# Antibody Fv variants against a Paenibacillus ubiquitin-like domain-containing protein

Target sequence: MQSAIITFIINSGQTETVQDLEISLGITLKQLLVLLQTAYLLPEQHQFKCEFSATGEEWNSLEDGEMLSNVIFGDGSLIRIILI

Starting Fv, numbered sequentially along each chain: VH: DVQLQESGPSLVKPSQTLSLTCSVTGDVDENLTMSWIRKFPGNRLEYMGYVQLNLLRFYNPSLKSRISITRDTSKNQYYLDLNSVTTEDTATYYCANLELAYWGQGTLVTVSA VL: DIVLTQSPATLSVTPGNSVSLSCRASQSVGNNLHWYQQKSHESPRLLIKYATQLVSGIPSRFSGSGSGTDFTLSINSVETEDFGMYFCQQSKEVNKTFGGGTKLEIK

In silico complex, binder last:
Amino acid sequence: MQSAIITFIINSGQTETVQDLEISLGITLKQLLVLLQTAYLLPEQHQFKCEFSATGEEWNSLEDGEMLSNVIFGDGSLIRIILI
Amino acid sequence: DVQLQESGPSLVKPSQTLSLTCSVTGDVDENLTMSWIRKFPGNRLEYMGYVQLNLLRFYNPSLKSRISITRDTSKNQYYLDLNSVTTEDTATYYCANLELAYWGQGTLVTVSA
Amino acid sequence: DIVLTQSPATLSVTPGNSVSLSCRASQSVGNNLHWYQQKSHESPRLLIKYATQLVSGIPSRFSGSGSGTDFTLSINSVETEDFGMYFCQQSKEVNKTFGGGTKLEIK
């Protein structure tokens, strides 16, 4: 199972945190969000808008059912999570 | 209740890999996230990282190229590997849950030629 | 990294008196600050979580206060079993950090 180091940008409207985590790519975005909530990095009972970028310059939507291995191929990608 | 106990060698030579095991007993949650922490001589504590279900890991950037934290759920065991050790890695090593509320007893590892 | 600075480094007290231990963070951690006691040859013991919440089984003479960058652990009427090291720890970031500790010793 492949892993990659991903930069997470988590924006609650009032604060922004930036943190690097090593993530298995054999999971969906939905599974990743649950892991982040269980690790106290995201609040429970929220809606999220998620985007990914390989470089930080272009951002594409990332949907709950998307397997991370379909869009992420190595270290250095970014995932931006906006609490809505 | 959950009990944690560290085990492994007490003496490691420079340039070798330090390998420790954290054994978990009691009312174990399958989703238990395990951290490793070390305490240097002089009472400085350093968070090393954690593993969550072998799916999500954090490693302290000061250690990232040398550290690996893994889990074997069939044995309720978690592992710390620290490569290329030096005398500066001499410390007491602890495992703990994510919230750092439950700690093992600690194991002193001395790195010496 | 968020640096936690504890003061004083050593605090000498006669049992029965009350003390306060300070922890200051280099940036705001909200309420994500926790207090530990560590006696010689023991593992750290969680006393206070989220700045103010007393952990079950910890004596009520321990209390915590503060938010943001300034935090205090208070011990009312120190008992002989309270002597040892005290550490603060932040969980605002995934890379948790600890203060340098305050040694509480008998006067």

All structures and effects described here were computed rather than measured, and real binding may differ.

## The heavy-chain loops and light CDR3

The first mutant put arginine in place of heavy Tyr59 and valine in place of heavy Glu99, which made for a worse predicted binder. In CDR2, Arg59 formed a salt bridge with target Glu22, which tyrosine had only grazed. In CDR3, Val99 still lay against target Tyr40 but could not keep glutamate's hydrogen bond to it. That loss may have outweighed the new charge pair, though neither substitution was tested alone.

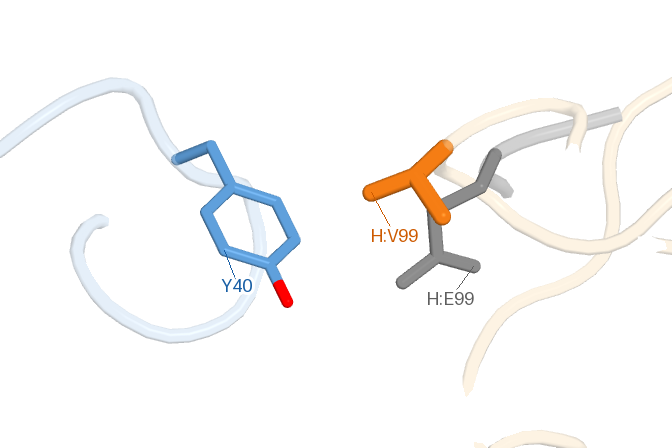
Valine in place of heavy Glu99 beside target Tyr40, with the old side chain gray, the new one orange and target residues blue. Each close-up shows one of several predicted models, with close polar atoms joined by dashes; the text follows the consensus of the predictions, so the two can differ.

With tyrosine in place of heavy Leu55 and glycine in place of light Val94, the computed outcome was a large loss. Tyr55 kept leucine's backbone hydrogen bond to target Ser24 and its contacts with Ser24, Ile27 and Leu35, and also reached Met1. In light CDR3, Val94 had rested against target Gln19 and Leu21, its backbone hydrogen-bonded to Gln19. Glycine, flexible and lacking a side chain, only brushed Gln19, a plausible source of the loss.

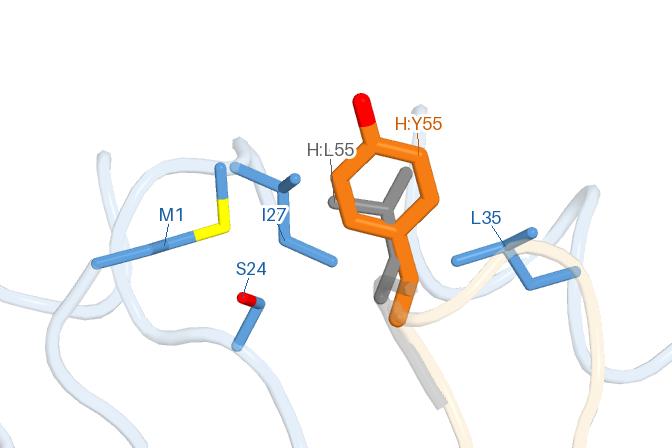
Tyrosine in place of heavy Leu55, with target Met1, Ser24, Ile27 and Leu35.

Isoleucine in place of heavy Leu98 weakened the predicted interaction. Both isomers sat against target Ala39 and Tyr40, where a helix gives way to a loop, so the contacts did not explain the result. Branching closer to the backbone may have fitted less comfortably.

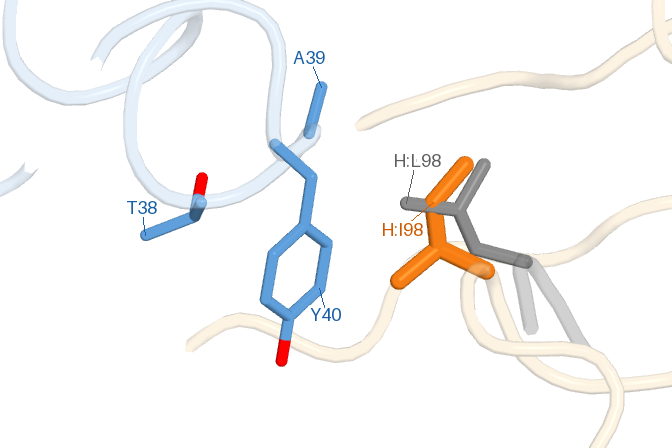
Isoleucine in place of heavy Leu98, with target Thr38, Ala39 and Tyr40.

## Heavy CDR2 along the target strand

The modeled complex suggested that tyrosine in place of heavy Arg57, with lysine in place of heavy Tyr59, tightened binding. Like arginine, Tyr57 lay against target Glu22 and hydrogen-bonded to it backbone to backbone, while Lys59 added a salt bridge to its acidic side chain. A bridge from position 59 had also appeared in the first mutant, so it was no guarantee of a gain, and credit here belonged to the pair. This mutant became the running best.

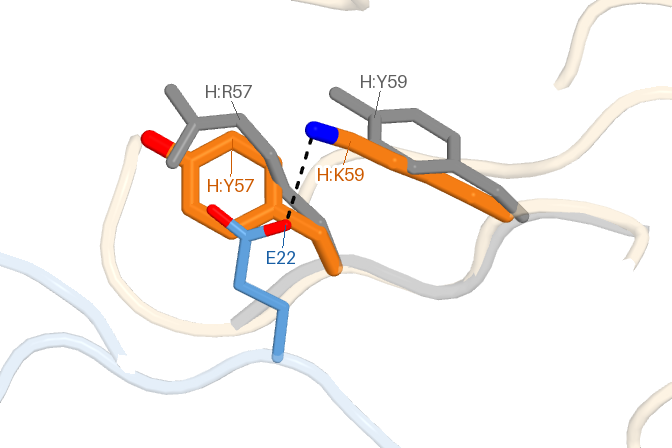
Tyrosine in place of heavy Arg57 and lysine in place of heavy Tyr59, beside target Glu22.

For threonine in place of heavy Leu56 and asparagine in place of heavy Tyr57, the binding prediction was a large loss. Leu56 had nestled among target Leu21 and Ile23 on the strand and Leu35 and Leu36 on the helix. The smaller, more polar threonine reached only Ile23 and Leu35. Asn57 retained the backbone bond to Glu22 but no longer lay against that residue, and light Val94 lost Leu21. Thinner nonpolar packing probably accounted for the decline.

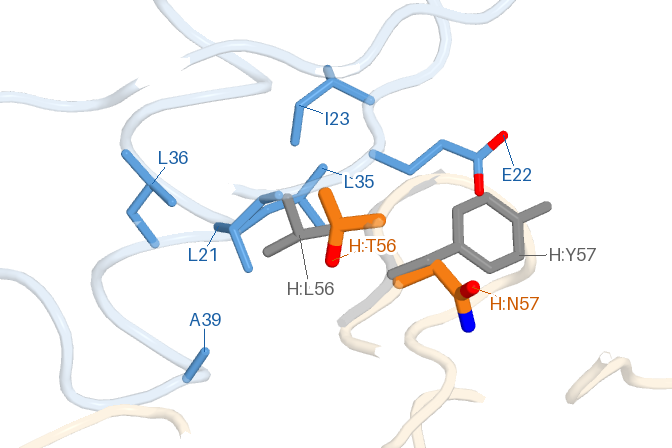
Threonine in place of heavy Leu56 and asparagine in place of heavy Tyr57, with target Leu21, Glu22, Ile23, Leu35 and Leu36.

## Heavy CDR1 and light CDR3

Glutamate in place of heavy Leu32 was predicted to be roughly affinity-neutral. Neither residue held a steady contact with the target. Nearby, heavy Asn31 met target Thr38, and heavy Gln52 traded its hydrogen bond to the Leu35 backbone for one to Thr38. The substitution was not kept.

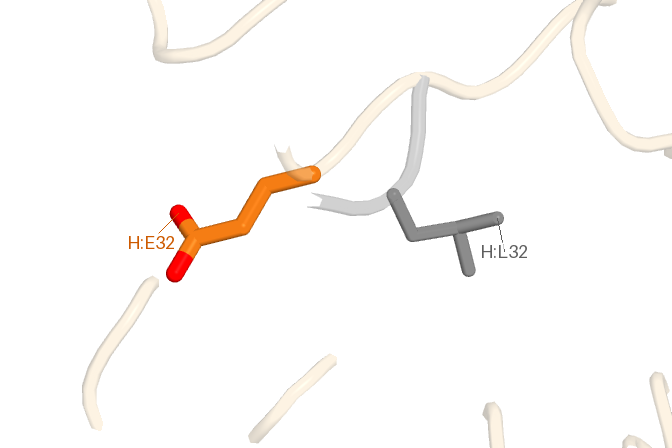
Glutamate in place of heavy Leu32, with no target residue near enough to show.

Threonine in place of light Val94 made for a worse binder in the model. It hydrogen-bonded to target Gln19 but gave up valine's nonpolar contacts with Gln19 and Leu21, and a new contact between heavy Gln52 and target Thr38 did not compensate. Since threonine is about valine's size, the position seemed to need hydrophobic character.

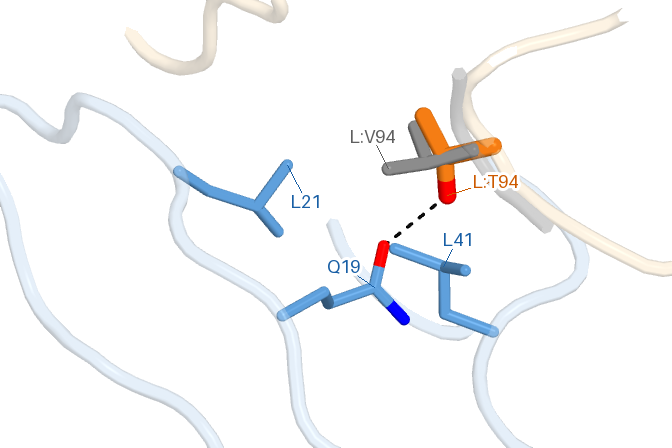
Threonine in place of light Val94, with target Gln19, Leu21 and Leu41.

## Around the target helix and the facing strand

The predicted outcome of arginine in place of heavy Leu55 and aspartate in place of heavy Leu98 was a large loss. Arg55 stayed with target Ser24 and Ile27 but left Leu35. Asp98 lost leucine's hold on Ala39 and Tyr40. Heavy Glu99 and Gln52 also lost their hydrogen bonds to Tyr40 and Leu35, although Gln52 gained contact with Thr38 and light Val94 with Leu41. Both substitutions brought charge to largely nonpolar surfaces, and either could have been costly.

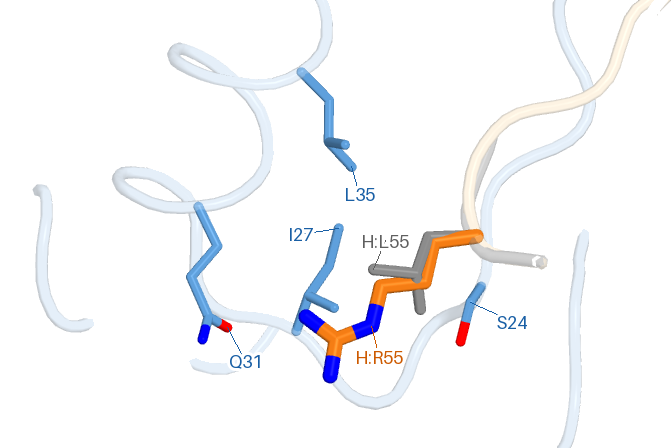
Arginine in place of heavy Leu55, with target Ser24, Ile27, Gln31 and Leu35.

Phenylalanine in place of heavy Leu56 greatly weakened the predicted interaction. The model could not place this mutant reliably on the target, so its contacts could not be read. The space among target Leu21, Ile23, Leu35 and Leu36 may have been too tight for a rigid ring.

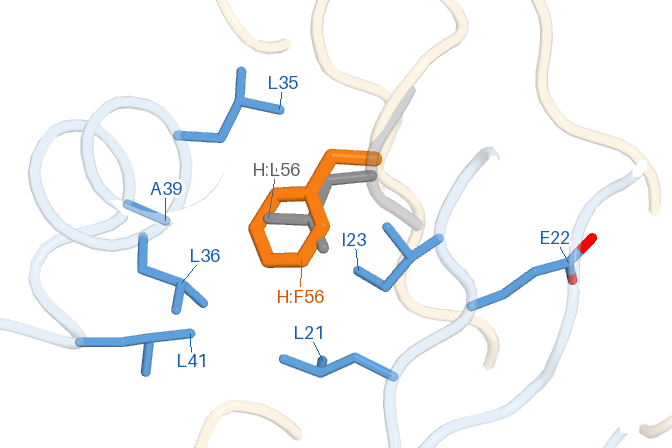
Phenylalanine in place of heavy Leu56, with target Leu21, Ile23, Leu35 and Leu36.

Modeling suggested that tryptophan in place of heavy Tyr50 tightened binding. Tyrosine at this CDR2 position had only skimmed target Leu21, Ala39 and Leu41, whereas the larger indole settled against Leu21 and Ala39, probably burying more nonpolar surface. Heavy Gln52 gave up its hydrogen bond to Leu35 and came to rest against Thr38. Trp50 joined Tyr57 and Lys59 in the running best.

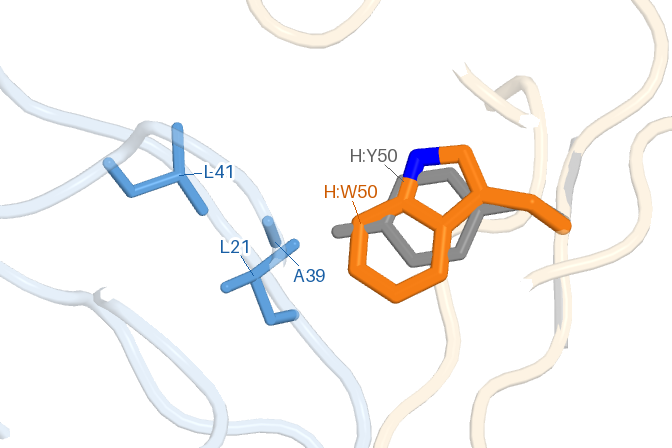
Tryptophan in place of heavy Tyr50, with target Leu21, Ala39 and Leu41.

The computed binding call for valine in place of heavy Leu55 and arginine in place of heavy Tyr57 was a large loss. Both kept their backbone hydrogen bonds, and Arg57 even added a salt bridge to target Glu22. However, the shorter Val55 no longer pressed against Ser24, heavy Leu56 lost Leu36, and light Val94 lost both Leu21 and its bond to Gln19. An extra charge pair apparently could not offset this looser fit.

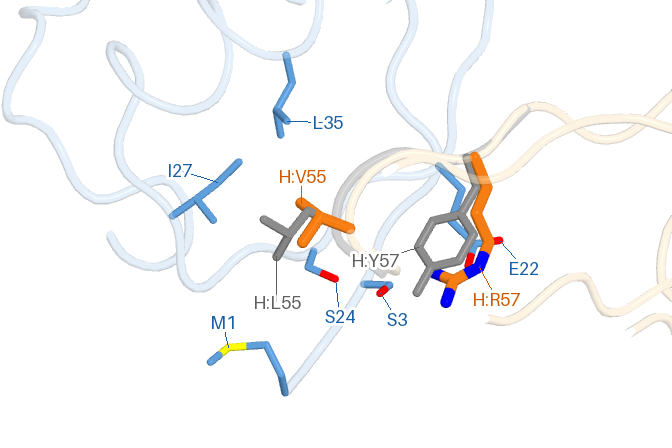
Valine in place of heavy Leu55 and arginine in place of heavy Tyr57, with target Glu22, Ser24, Ile27 and Leu35.

Serine in place of heavy Leu56, with tyrosine in place of heavy Phe58, was predicted to be strongly affinity-reducing. Tyr58 preserved the contact with target Leu21, but small, polar serine made only glancing contact with Glu22, Ile23 and Leu35. The Fv shifted on the target, with heavy Gln52 leaving Thr38 and light Val94 meeting Leu41. Together with the threonine and phenylalanine mutants, this suggested that position 56 needed leucine's size and shape.

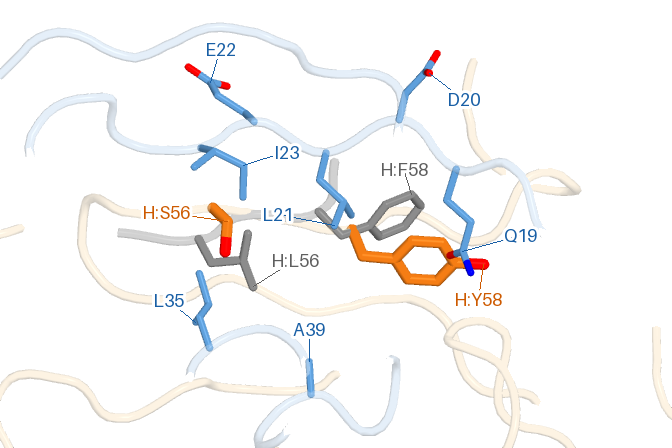
Serine in place of heavy Leu56 and tyrosine in place of heavy Phe58, with target Leu21, Glu22, Ile23 and Leu35.

Leucine in place of heavy Gln52 made for a better predicted binder. Both residues lay against target Leu35 and Thr38 on the helix, but in the running best glutamine's amide no longer hydrogen-bonded to the target. A nonpolar side chain probably suited that surface better, and heavy Trp50 now reached Leu41 as well. Leu52 was carried into the running best.

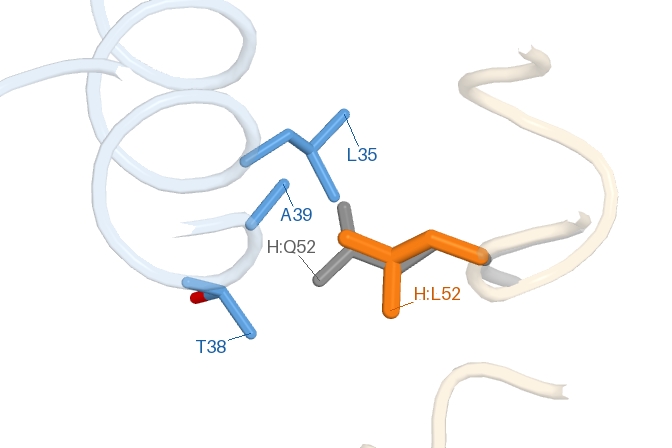
Leucine in place of heavy Gln52, with target Leu35, Thr38 and Ala39.

The modeled outcome of valine in place of heavy Trp50 was a loss. Tryptophan had spanned target Leu21, Ala39 and Leu41, while valine made no lasting contact, and heavy Leu56 slipped away from Leu36. Hydrophobicity without reach was apparently not enough here.

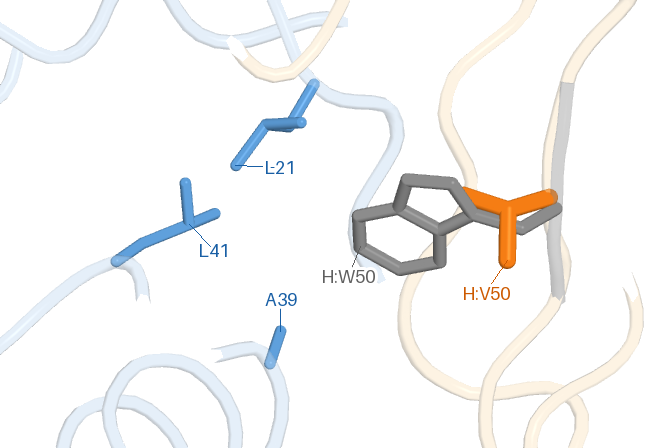
Valine in place of heavy Trp50, with target Leu21, Ala39 and Leu41.

## The strand around Gln19 and Leu21

Asparagine in place of light Glu93 left the predicted interaction essentially alone. Both side chains only grazed target Gln19, so the negative charge seemed to matter little. The running best kept Glu93.

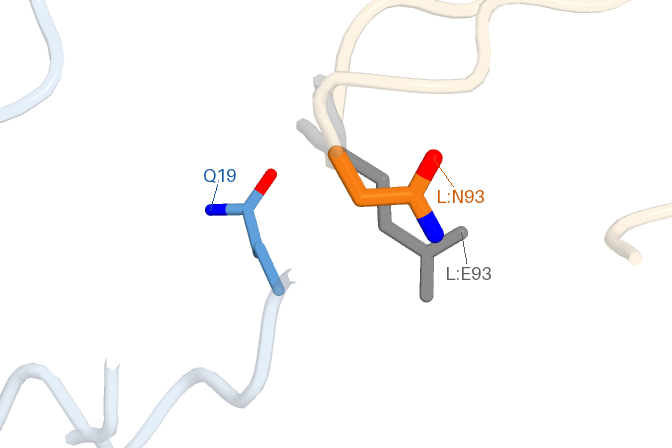
Asparagine in place of light Glu93, near target Gln19.

The modeled complex suggested that glutamine in place of light Asn95 scarcely changed binding. A faint contact with target Gln19 disappeared, and light Val94 lost Leu21, a caution against explaining any outcome by that contact alone. Asn95 was retained.

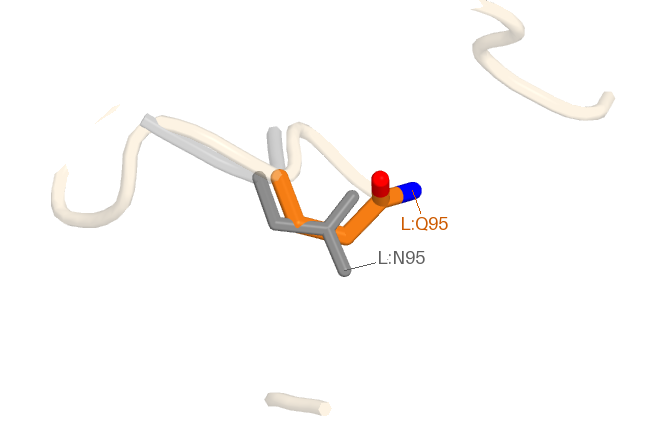
Glutamine in place of light Asn95, with no target residue near enough to show.

For arginine in place of heavy Phe58, the binding prediction was a large loss. Arginine still lay against target Leu21, so the contacts alone gave no explanation. Holding a charged group beside that hydrophobic residue, where an aromatic ring had been, may have been costly.

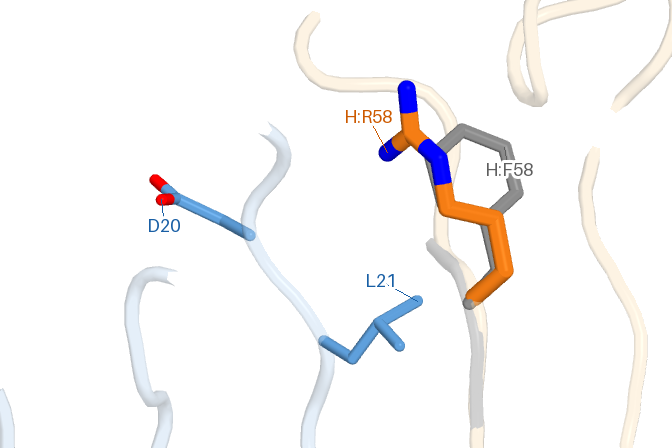
Arginine in place of heavy Phe58, with target Asp20 and Leu21.

## The Fv and its target surface

The best design overall carried heavy Trp50, Leu52, Tyr57 and Lys59, with the light chain unchanged. It was predicted to bind far better than the starting Fv, through a confidently modeled interface.

Final sequence: VH: DVQLQESGPSLVKPSQTLSLTCSVTGDVDENLTMSWIRKFPGNRLEYMGWVLLNLLYFKNPSLKSRISITRDTSKNQYYLDLNSVTTEDTATYYCANLELAYWGQGTLVTVSA VL: DIVLTQSPATLSVTPGNSVSLSCRASQSVGNNLHWYQQKSHESPRLLIKYATQLVSGIPSRFSGSGSGTDFTLSINSVETEDFGMYFCQQSKEVNKTFGGGTKLEIK

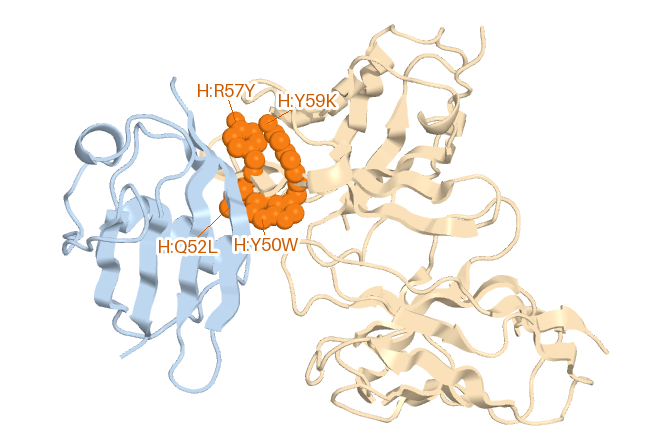
The whole final complex, with the target pale blue, the Fv pale orange and side chains that differ from the start as orange spheres.

The predictions favored close nonpolar coverage of the surface between the target's strand and helix, mostly by heavy CDR2. That meant leucine at heavy 56 among target Leu21, Ile23, Leu35 and Leu36, a large aromatic at heavy 50 across Leu21, Ala39 and Leu41, and phenylalanine at heavy 58 against Leu21. Leucines at heavy 52 and 55 covered the helix and Ile27, leucine at heavy 98 met Ala39 and Tyr40, and valine at light 94 met Gln19 and Leu21.

The favored polar contacts were backbone hydrogen bonds from heavy 55 and 57 to target Ser24 and Glu22 and from light 94 to Gln19, along with heavy Glu99's bond to Tyr40 and the combination of heavy Tyr57 and Lys59 at Glu22. Heavy 32 and light 93 and 95 tolerated the substitutions tried. The predictions argued against shrinking the nonpolar anchors, forcing a ring into heavy 56, placing charged or polar groups on the hydrophobic patch, or giving up fit for an extra salt bridge.